# Fitting a nanobody to an excisionase-family protein

The starting design is a 126-residue nanobody that rests all three of its binding loops, or CDRs, against an excisionase-family DNA-binding protein from Acidaminococcaceae. All structures and binding effects here are computed, not measured.

Target sequence: MNEEKNTKDSTINSEDLIYVEDVIKMFGGKITKNIIYAWIREKKLPAMKVGRRFVFSRKRVQAFMAKRLGLAS

Starting nanobody: QVQLQESGGGLVQAGGSLRLSCAASGNTSNIASMGWYRQAPGKERELVASILLNRYIKYADSVKGRFTISRDNAKNTVYLQMNSLKPEDTAVYYCAAGAWTPDAGNFHDESSMNYWGQGTQVTVSS

Folding the sequences together gives this model.
């Protein structure tokens, strides 16, 4: 029973919901699902659940990435 | 710190309609989900409806088809349109909001809600 309103309006929201596969893509495909799950378990990466799936804020994953890149610099 | 303010409660005859509103203020940028819970006298508080951004919605079975949740993310406001009201819908209705958090709970679980309003009474007379 999950219905979206007009999808054009939902895409204007800067708080896109993204999935584990999208997080992997944001890291250039260089990380695995198990690494993401470890970050969630270690309370490093904020997430929410929909059923059994994890969802994330694109904005918050970007901030998480920026932190890691700064440490790596 | 987030404050939630409900409005729109009141007394209505069975078969009638009410629209509840809940506005979030304060540090609202971290809010992921918003929803409505209700508590009737002598009963445990229960989910009515929850919405994650504008994408995923969960309703209690008892309100499906009669209630509609919607959200205006720009205003950080959630609405509950309640149609075909029954005396069994009489309760205090609480607005709740869940933040993006490392604890990764389900968006409609009460335990995932970090912020709560003070509640608004809805009374449905027969």
């Amino acid at each position: 029973m999950n219905e979206e309103k007009n999808t054009k309006d939902s895409t204007i929201n800067s708080e896109d919901l993204i999935y584990v596969e999208d997080v992997i893509k944001m890291f250039g495909g260089k990380i695995t699902k198990n690494i993401i799950y470890a970050w969630i378990r270690e309370k490093k990466l904020p997430a929410m659940k929909v059923g059994r799936r994890f969802v994330f804020s694109r904005k918050r994953v970007q901030a998480f990435m920026a932190k890691r890149l700064g440490l790596a610099s | 710190q987030v404050q939630l303010q409900e409005s729109g409660g009141g007394l209505v005859q069975a078969g009638g309609s009410l629209r509840l509103s809940c506005a979030a203020s304060g540090n609202t940028s971290n809010i992921a989900s918003m929803g409505w819970y209700r508590q009737a006298p002598g009963k445990e508080r229960e989910l009515v409806a929850s919405i994650l951004l504008n994408r995923y919605i969960k309703y209690a079975d008892s309100v499906k088809g009669r209630f509609t949740i919607s959200r205006d993310n720009a205003k950080n406001t959630v609405y509950l349109q309640m149609n075909s009201l029954k005396p069994e819908d009489t309760a205090v209705y609480y607005c709740a909001a869940g933040a993006w958090t490392p604890d990764a709970g389900n968006f409609h679980d009460e335990s995932s809600m970090n912020y709560w309003g003070q509640g608004t009474q809805v009374t449905v007379s027969s």

Residues are numbered sequentially along each chain, not by an antibody scheme, and belong to the nanobody unless labelled as the target's.

CDR3 makes the broadest contact. Trp100 lies against target Ala47, Met48, Val55, Phe56, Ser57 and Arg60. The backbones of Gly105 and Phe107 hydrogen-bond to a target strand at Lys49, and that of Thr101 to target Ala47. CDR2 gathers around target Leu17, while CDR1 reaches target Arg60.

## The CDR2 and CDR3 surfaces

The first variant, L53P/Y56K/P102V, changes both loops. Leu53 rests on target Glu15 and Leu17, Tyr56 on target Leu17 and Val50 with a hydrogen bond to target Tyr19, and Pro102 on target Lys43. The combination is expected to weaken binding greatly. No reliable bound arrangement emerges. Proline may distort CDR2, and lysine may suit the greasy patch poorly, but the effects cannot be separated.

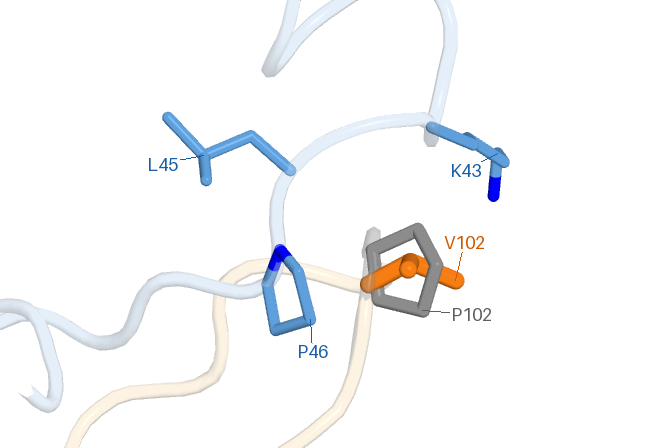
P102V near target Lys43, Leu45 and Pro46, with the old side chain gray, the new one orange and target residues blue. The close-ups each come from a single predicted structure, whose polar contacts are dashed; only those that persist from model to model count as bonds in the text.

G98L/P102G/D103N replaces Gly98, which grazes target Met48, along with Pro102 and Asp103, which forms a salt bridge with target Lys43. As far as predicted binding goes, it is neutral, and the starting design stays. Leu98 now leans on target Met48, but the salt bridge, Thr101's backbone bond and some packing disappear. Gains and losses may cancel.

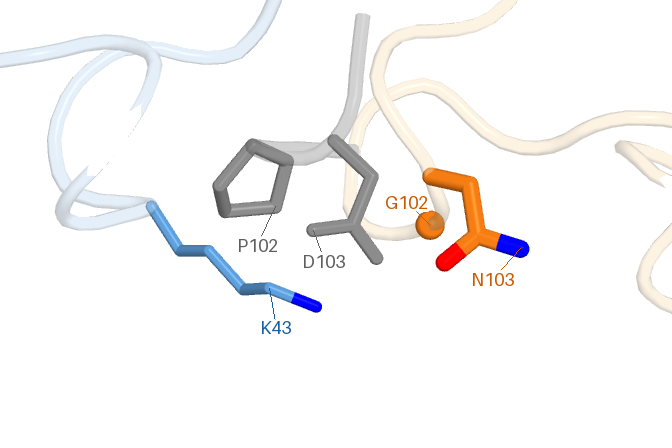
P102G and D103N beside target Lys43, with the old binder laid onto the new pose.

N106L replaces an asparagine that lies against target Lys49 and hydrogen-bonds to the backbone of target Gly51. The mutation is predicted to be affinity-enhancing, and this variant becomes the working design. Leucine gives up the hydrogen bond but contacts both residues, suggesting that a nonpolar fit along the lysine's hydrocarbon stem is worth more here.

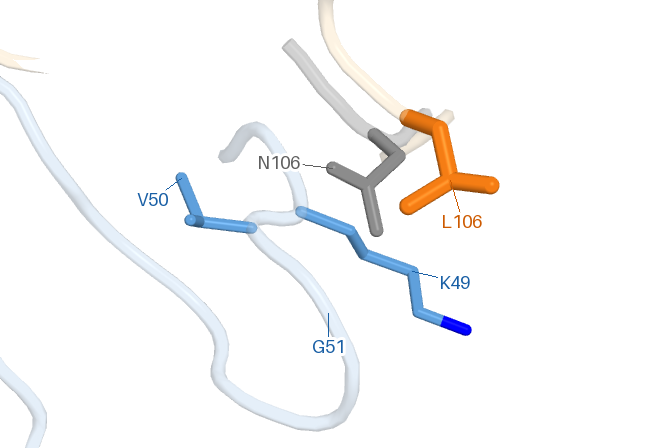
N106L beside target Lys49, Val50 and Gly51.

## Target Arg60 and the strand edge

N30G removes a CDR1 side chain that rests on target Arg60 and hydrogen-bonds to it. It is expected to leave binding about as is, and is not kept. Glycine hardly reaches the arginine, so the asparagine's contact seems dispensable.

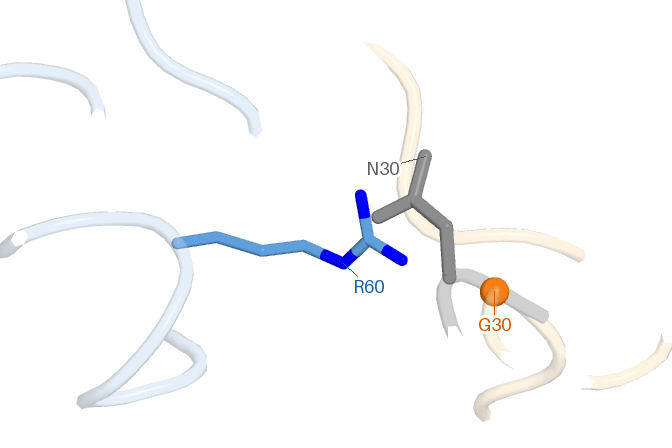
N30G beside target Arg60.

G98S/L106I alters the glycine near target Met48 and the leucine on target Lys49 and Gly51. For modelled binding, the pair is detrimental and is dropped. Ser98 still only grazes target Met48, Ile106 only skims target Met48 and Lys49, and Thr101 loses its backbone bond. Isoleucine branches closer to the backbone and may fit less well, though serine could share the blame.

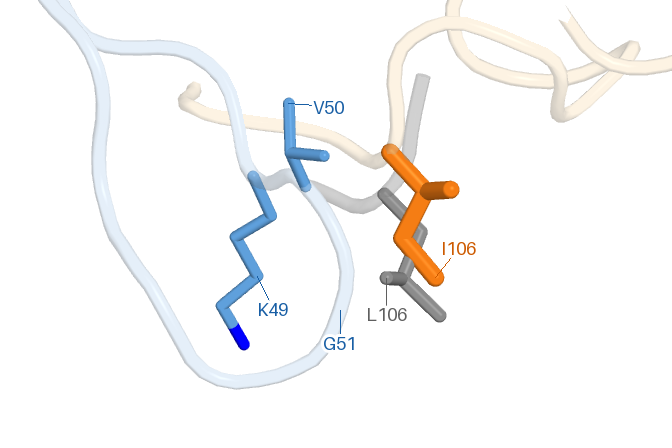
L106I near target Lys49, Val50 and Gly51.

## Around target Leu17

L52I makes the same swap at a leucine resting on target Leu17. The prediction is strongly affinity-lowering, so Leu52 stays. There is no trustworthy complex to inspect, but since both residues are similarly hydrophobic, shape probably matters.

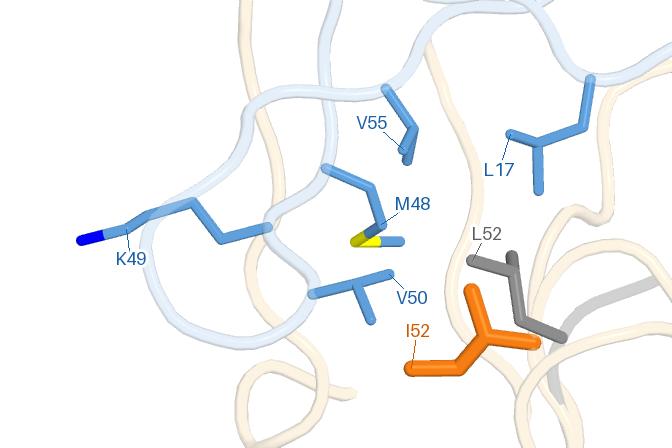
L52I laid onto the earlier design's pose, near target Leu17, Met48, Val50 and Val55.

Y56R replaces the ring that covers target Leu17 and Val50 and bonds to target Tyr19. It is expected to weaken binding greatly and is discarded. The nanobody again finds no convincing placement. As with the earlier lysine, a flexible, charged chain seems a poor substitute on this nonpolar patch.

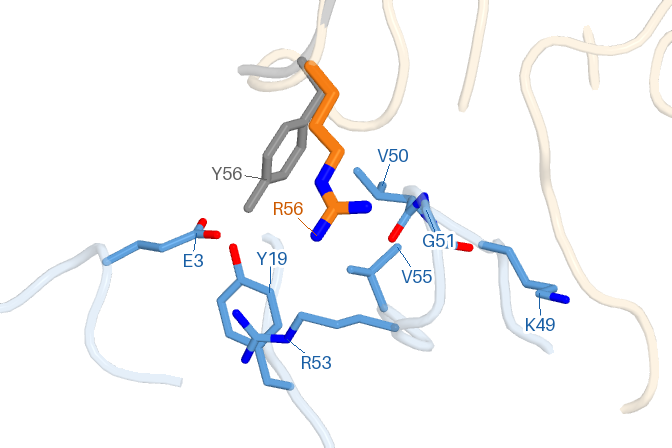
Y56R laid onto the earlier design's pose, near target Tyr19, Val50 and Val55.

S33A/L53G/P102G trims Ser33, which brushes target Met48, Leu53, which sits on target Leu17, and Pro102, which sits on target Lys43. As far as computed binding goes, the set is beneficial, and all three join the working design. The new residues touch little, and Thr101 loses its backbone bond, but Leu52 gains contact with target Val55 and Trp100 with target Pro46. Smaller residues may let these neighbours settle in, though no single mutation can take the credit.

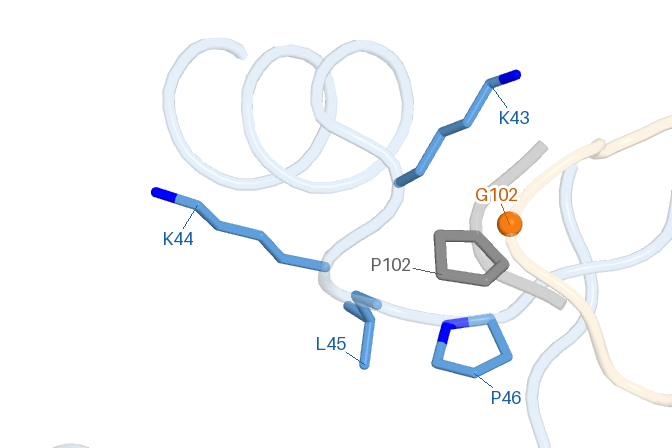
P102G near target Lys43, Lys44, Leu45 and Pro46.

## Along CDR3 and the rim

N54S/F107K changes Asn54, in faint contact with target Asn6, Lys8 and Asn13, and Phe107, which lies on target Val50 and pairs backbones with target Lys49. The variant is predicted to be sharply affinity-lowering and is set aside. It yields no dependable pose. Losing the ring is the likelier cause, given Asn54's marginal role, but neither change is tested alone.

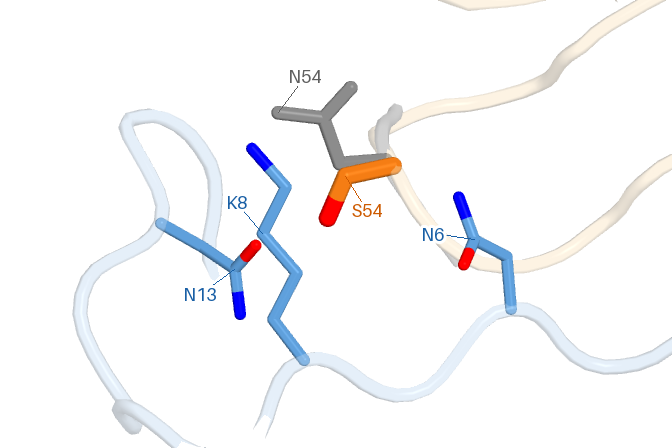
N54S laid onto the earlier design's pose, near target Asn6, Lys8 and Asn13.

N114D adds a negative charge at a position with no lasting target contact. It is expected to leave binding much the same and is not carried forward. Aspartate also stays clear of the target, which probably explains the result.

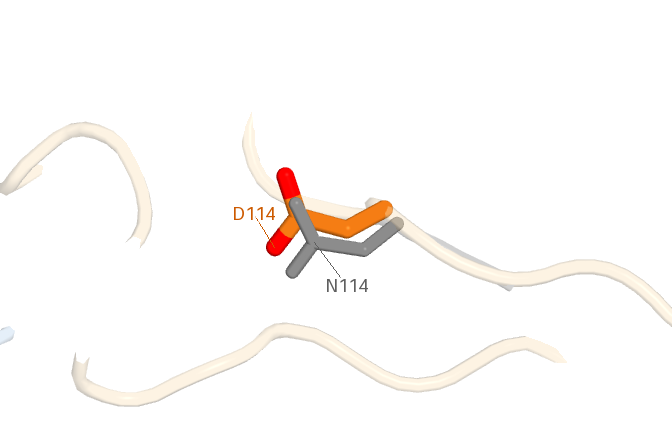
N114D, with no target residue close enough to be drawn.

N30D/D103Q/G105W alters the partners of target Arg60, Lys43 and Lys49, respectively. In terms of predicted binding it is detrimental, and the working design stands. Asp30 gains a salt bridge to target Arg60, Gln103 loses the one to target Lys43, and Trp105 keeps the backbone bond without adding packing. The contacts do not settle the cause, though replacing glycine with tryptophan may strain the loop.

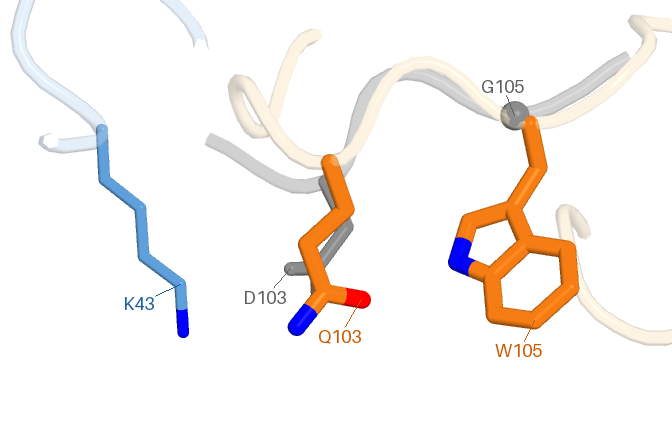
G105W and D103Q, with target Lys43.

## Near target Val50 and Met48

Y56F/G98A removes the hydroxyl that bonds to target Tyr19 and adds a methyl where glycine grazes target Met48. The variant is modelled as affinity-enhancing and becomes the working design. The nanobody shifts: Phe56 covers target Val55 as well as Leu17 and Val50, Ala98 meets target Met48, and Trp100 leaves target Val55. Better nonpolar packing at either position may outweigh the lost hydrogen bond.

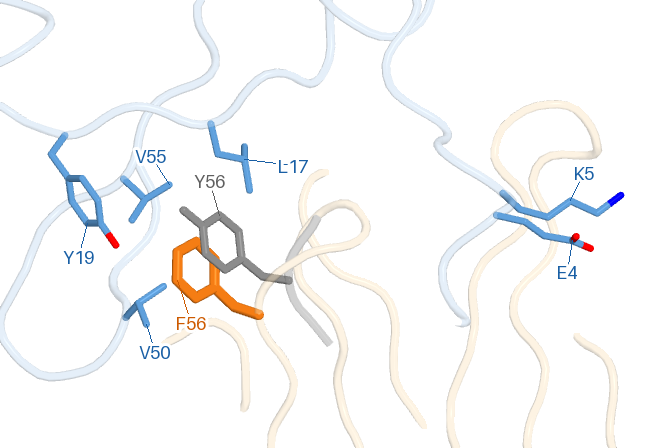
Y56F among target Leu17, Tyr19, Val50 and Val55.

F56W/A98Y/A104R enlarges both of those residues, plus Ala104, which nestles against target Ala47 and Phe54. It is expected to weaken binding greatly and is rejected. No well-defined complex is predicted. Crowding is plausible at any of the three sites.

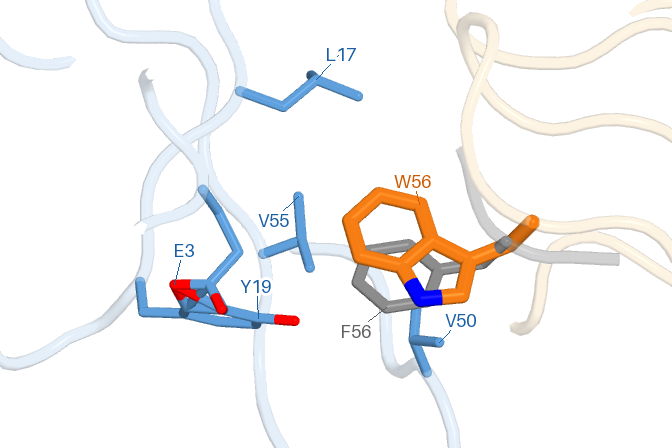
F56W near target Leu17, Tyr19, Val50 and Val55.

F56Y/L106N/S112N restores the original residues on the target's Leu17 patch and at its Lys49, and changes Ser112, which skims target Met48. As far as predicted binding goes, this is detrimental, and none of it is kept. Hydrogen bonds to target Tyr19 and Gly51 return, but position 56 loses target Val55, Ala98 loses target Met48, and Arg55 loses its bond to target Leu17's backbone. The restored polar contacts apparently do not compensate.

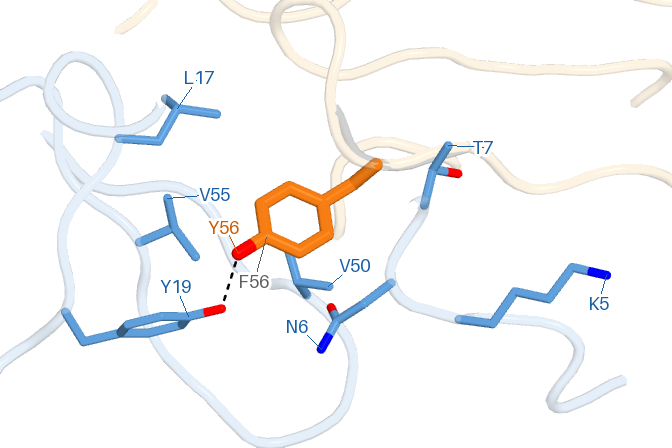
F56Y near target Leu17, Tyr19, Val50 and Val55, with the old binder laid onto the new pose.

G53L/F56Y pairs the same tyrosine reversal with leucine in place of Gly53, which lightly touches target Glu15 and Leu17. The variant is computed to be affinity-lowering and is left behind. The pose moves, and although Leu53 regains target Leu17, Leu52 loses target Met48 and Val55. This fits the idea that a small neighbour helps Leu52 seat itself, but the tyrosine may also contribute.

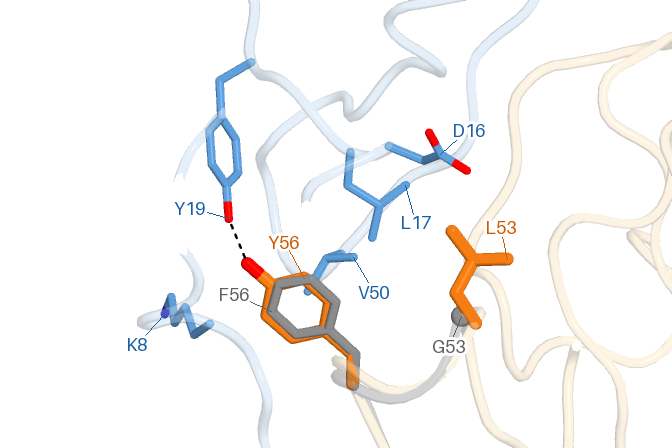
F56Y and G53L near target Leu17, Tyr19 and Val50, with the old binder laid onto the new pose.

## Beside target Lys43

D103G removes the side chain that forms the salt bridge with target Lys43. It is expected to leave binding about as is, and Asp103 stays. Glycine only brushes target Ala47 and Met48, while Arg55 gains packing against target Leu17 and framework Asn73 against target Asn13. The bridge may be worth little, or those gains may offset its loss.

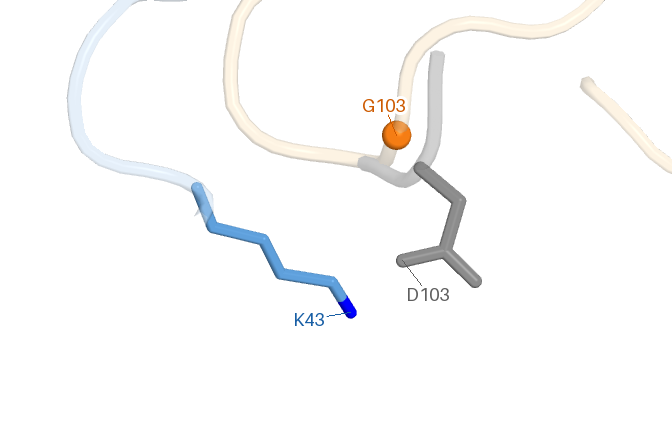
D103G beside target Lys43.

## What this target wants

The best design overall is S33A/L53G/Y56F/G98A/P102G/N106L. It is predicted to bind far better than the start, with a confidently modelled interface.

Final nanobody: QVQLQESGGGLVQAGGSLRLSCAASGNTSNIAAMGWYRQAPGKERELVASILGNRFIKYADSVKGRFTISRDNAKNTVYLQMNSLKPEDTAVYYCAAAAWTGDAGLFHDESSMNYWGQGTQVTVSS

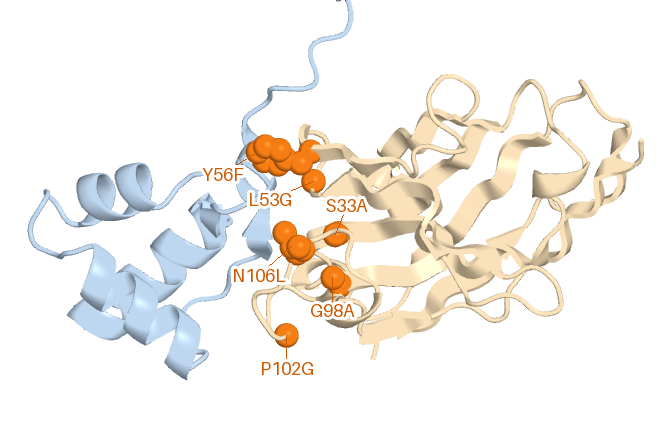
The final complex, with the target pale blue, the binder pale orange and side chains that differ from the start as orange spheres.

The predictions favor well-fitted hydrophobic side chains over target Leu17, Met48, Val50 and Val55. In CDR2, that means leucine at 52 and an aromatic ring at 56, with the best combinations using phenylalanine. In CDR3, Gly105 and Phe107 pair with the backbone of target Lys49, and leucine between them is the one predicted gain traced to a single mutation. Trp100 makes broad contact, though no variant tests it.

Around this core, the predictions favor designs with small residues: alanine at 33, 98 and 104 and glycine at 53 and 102, all judged only in combination. The polar side chains at 30, 103 and 114 each tolerate the single change tried. The predictions argue against isoleucine at 52 and positive charge at 56 and, less directly, against lysine at 107, isoleucine at 106, tryptophan at 105, and adding bulk at 56, 98 and 104 together.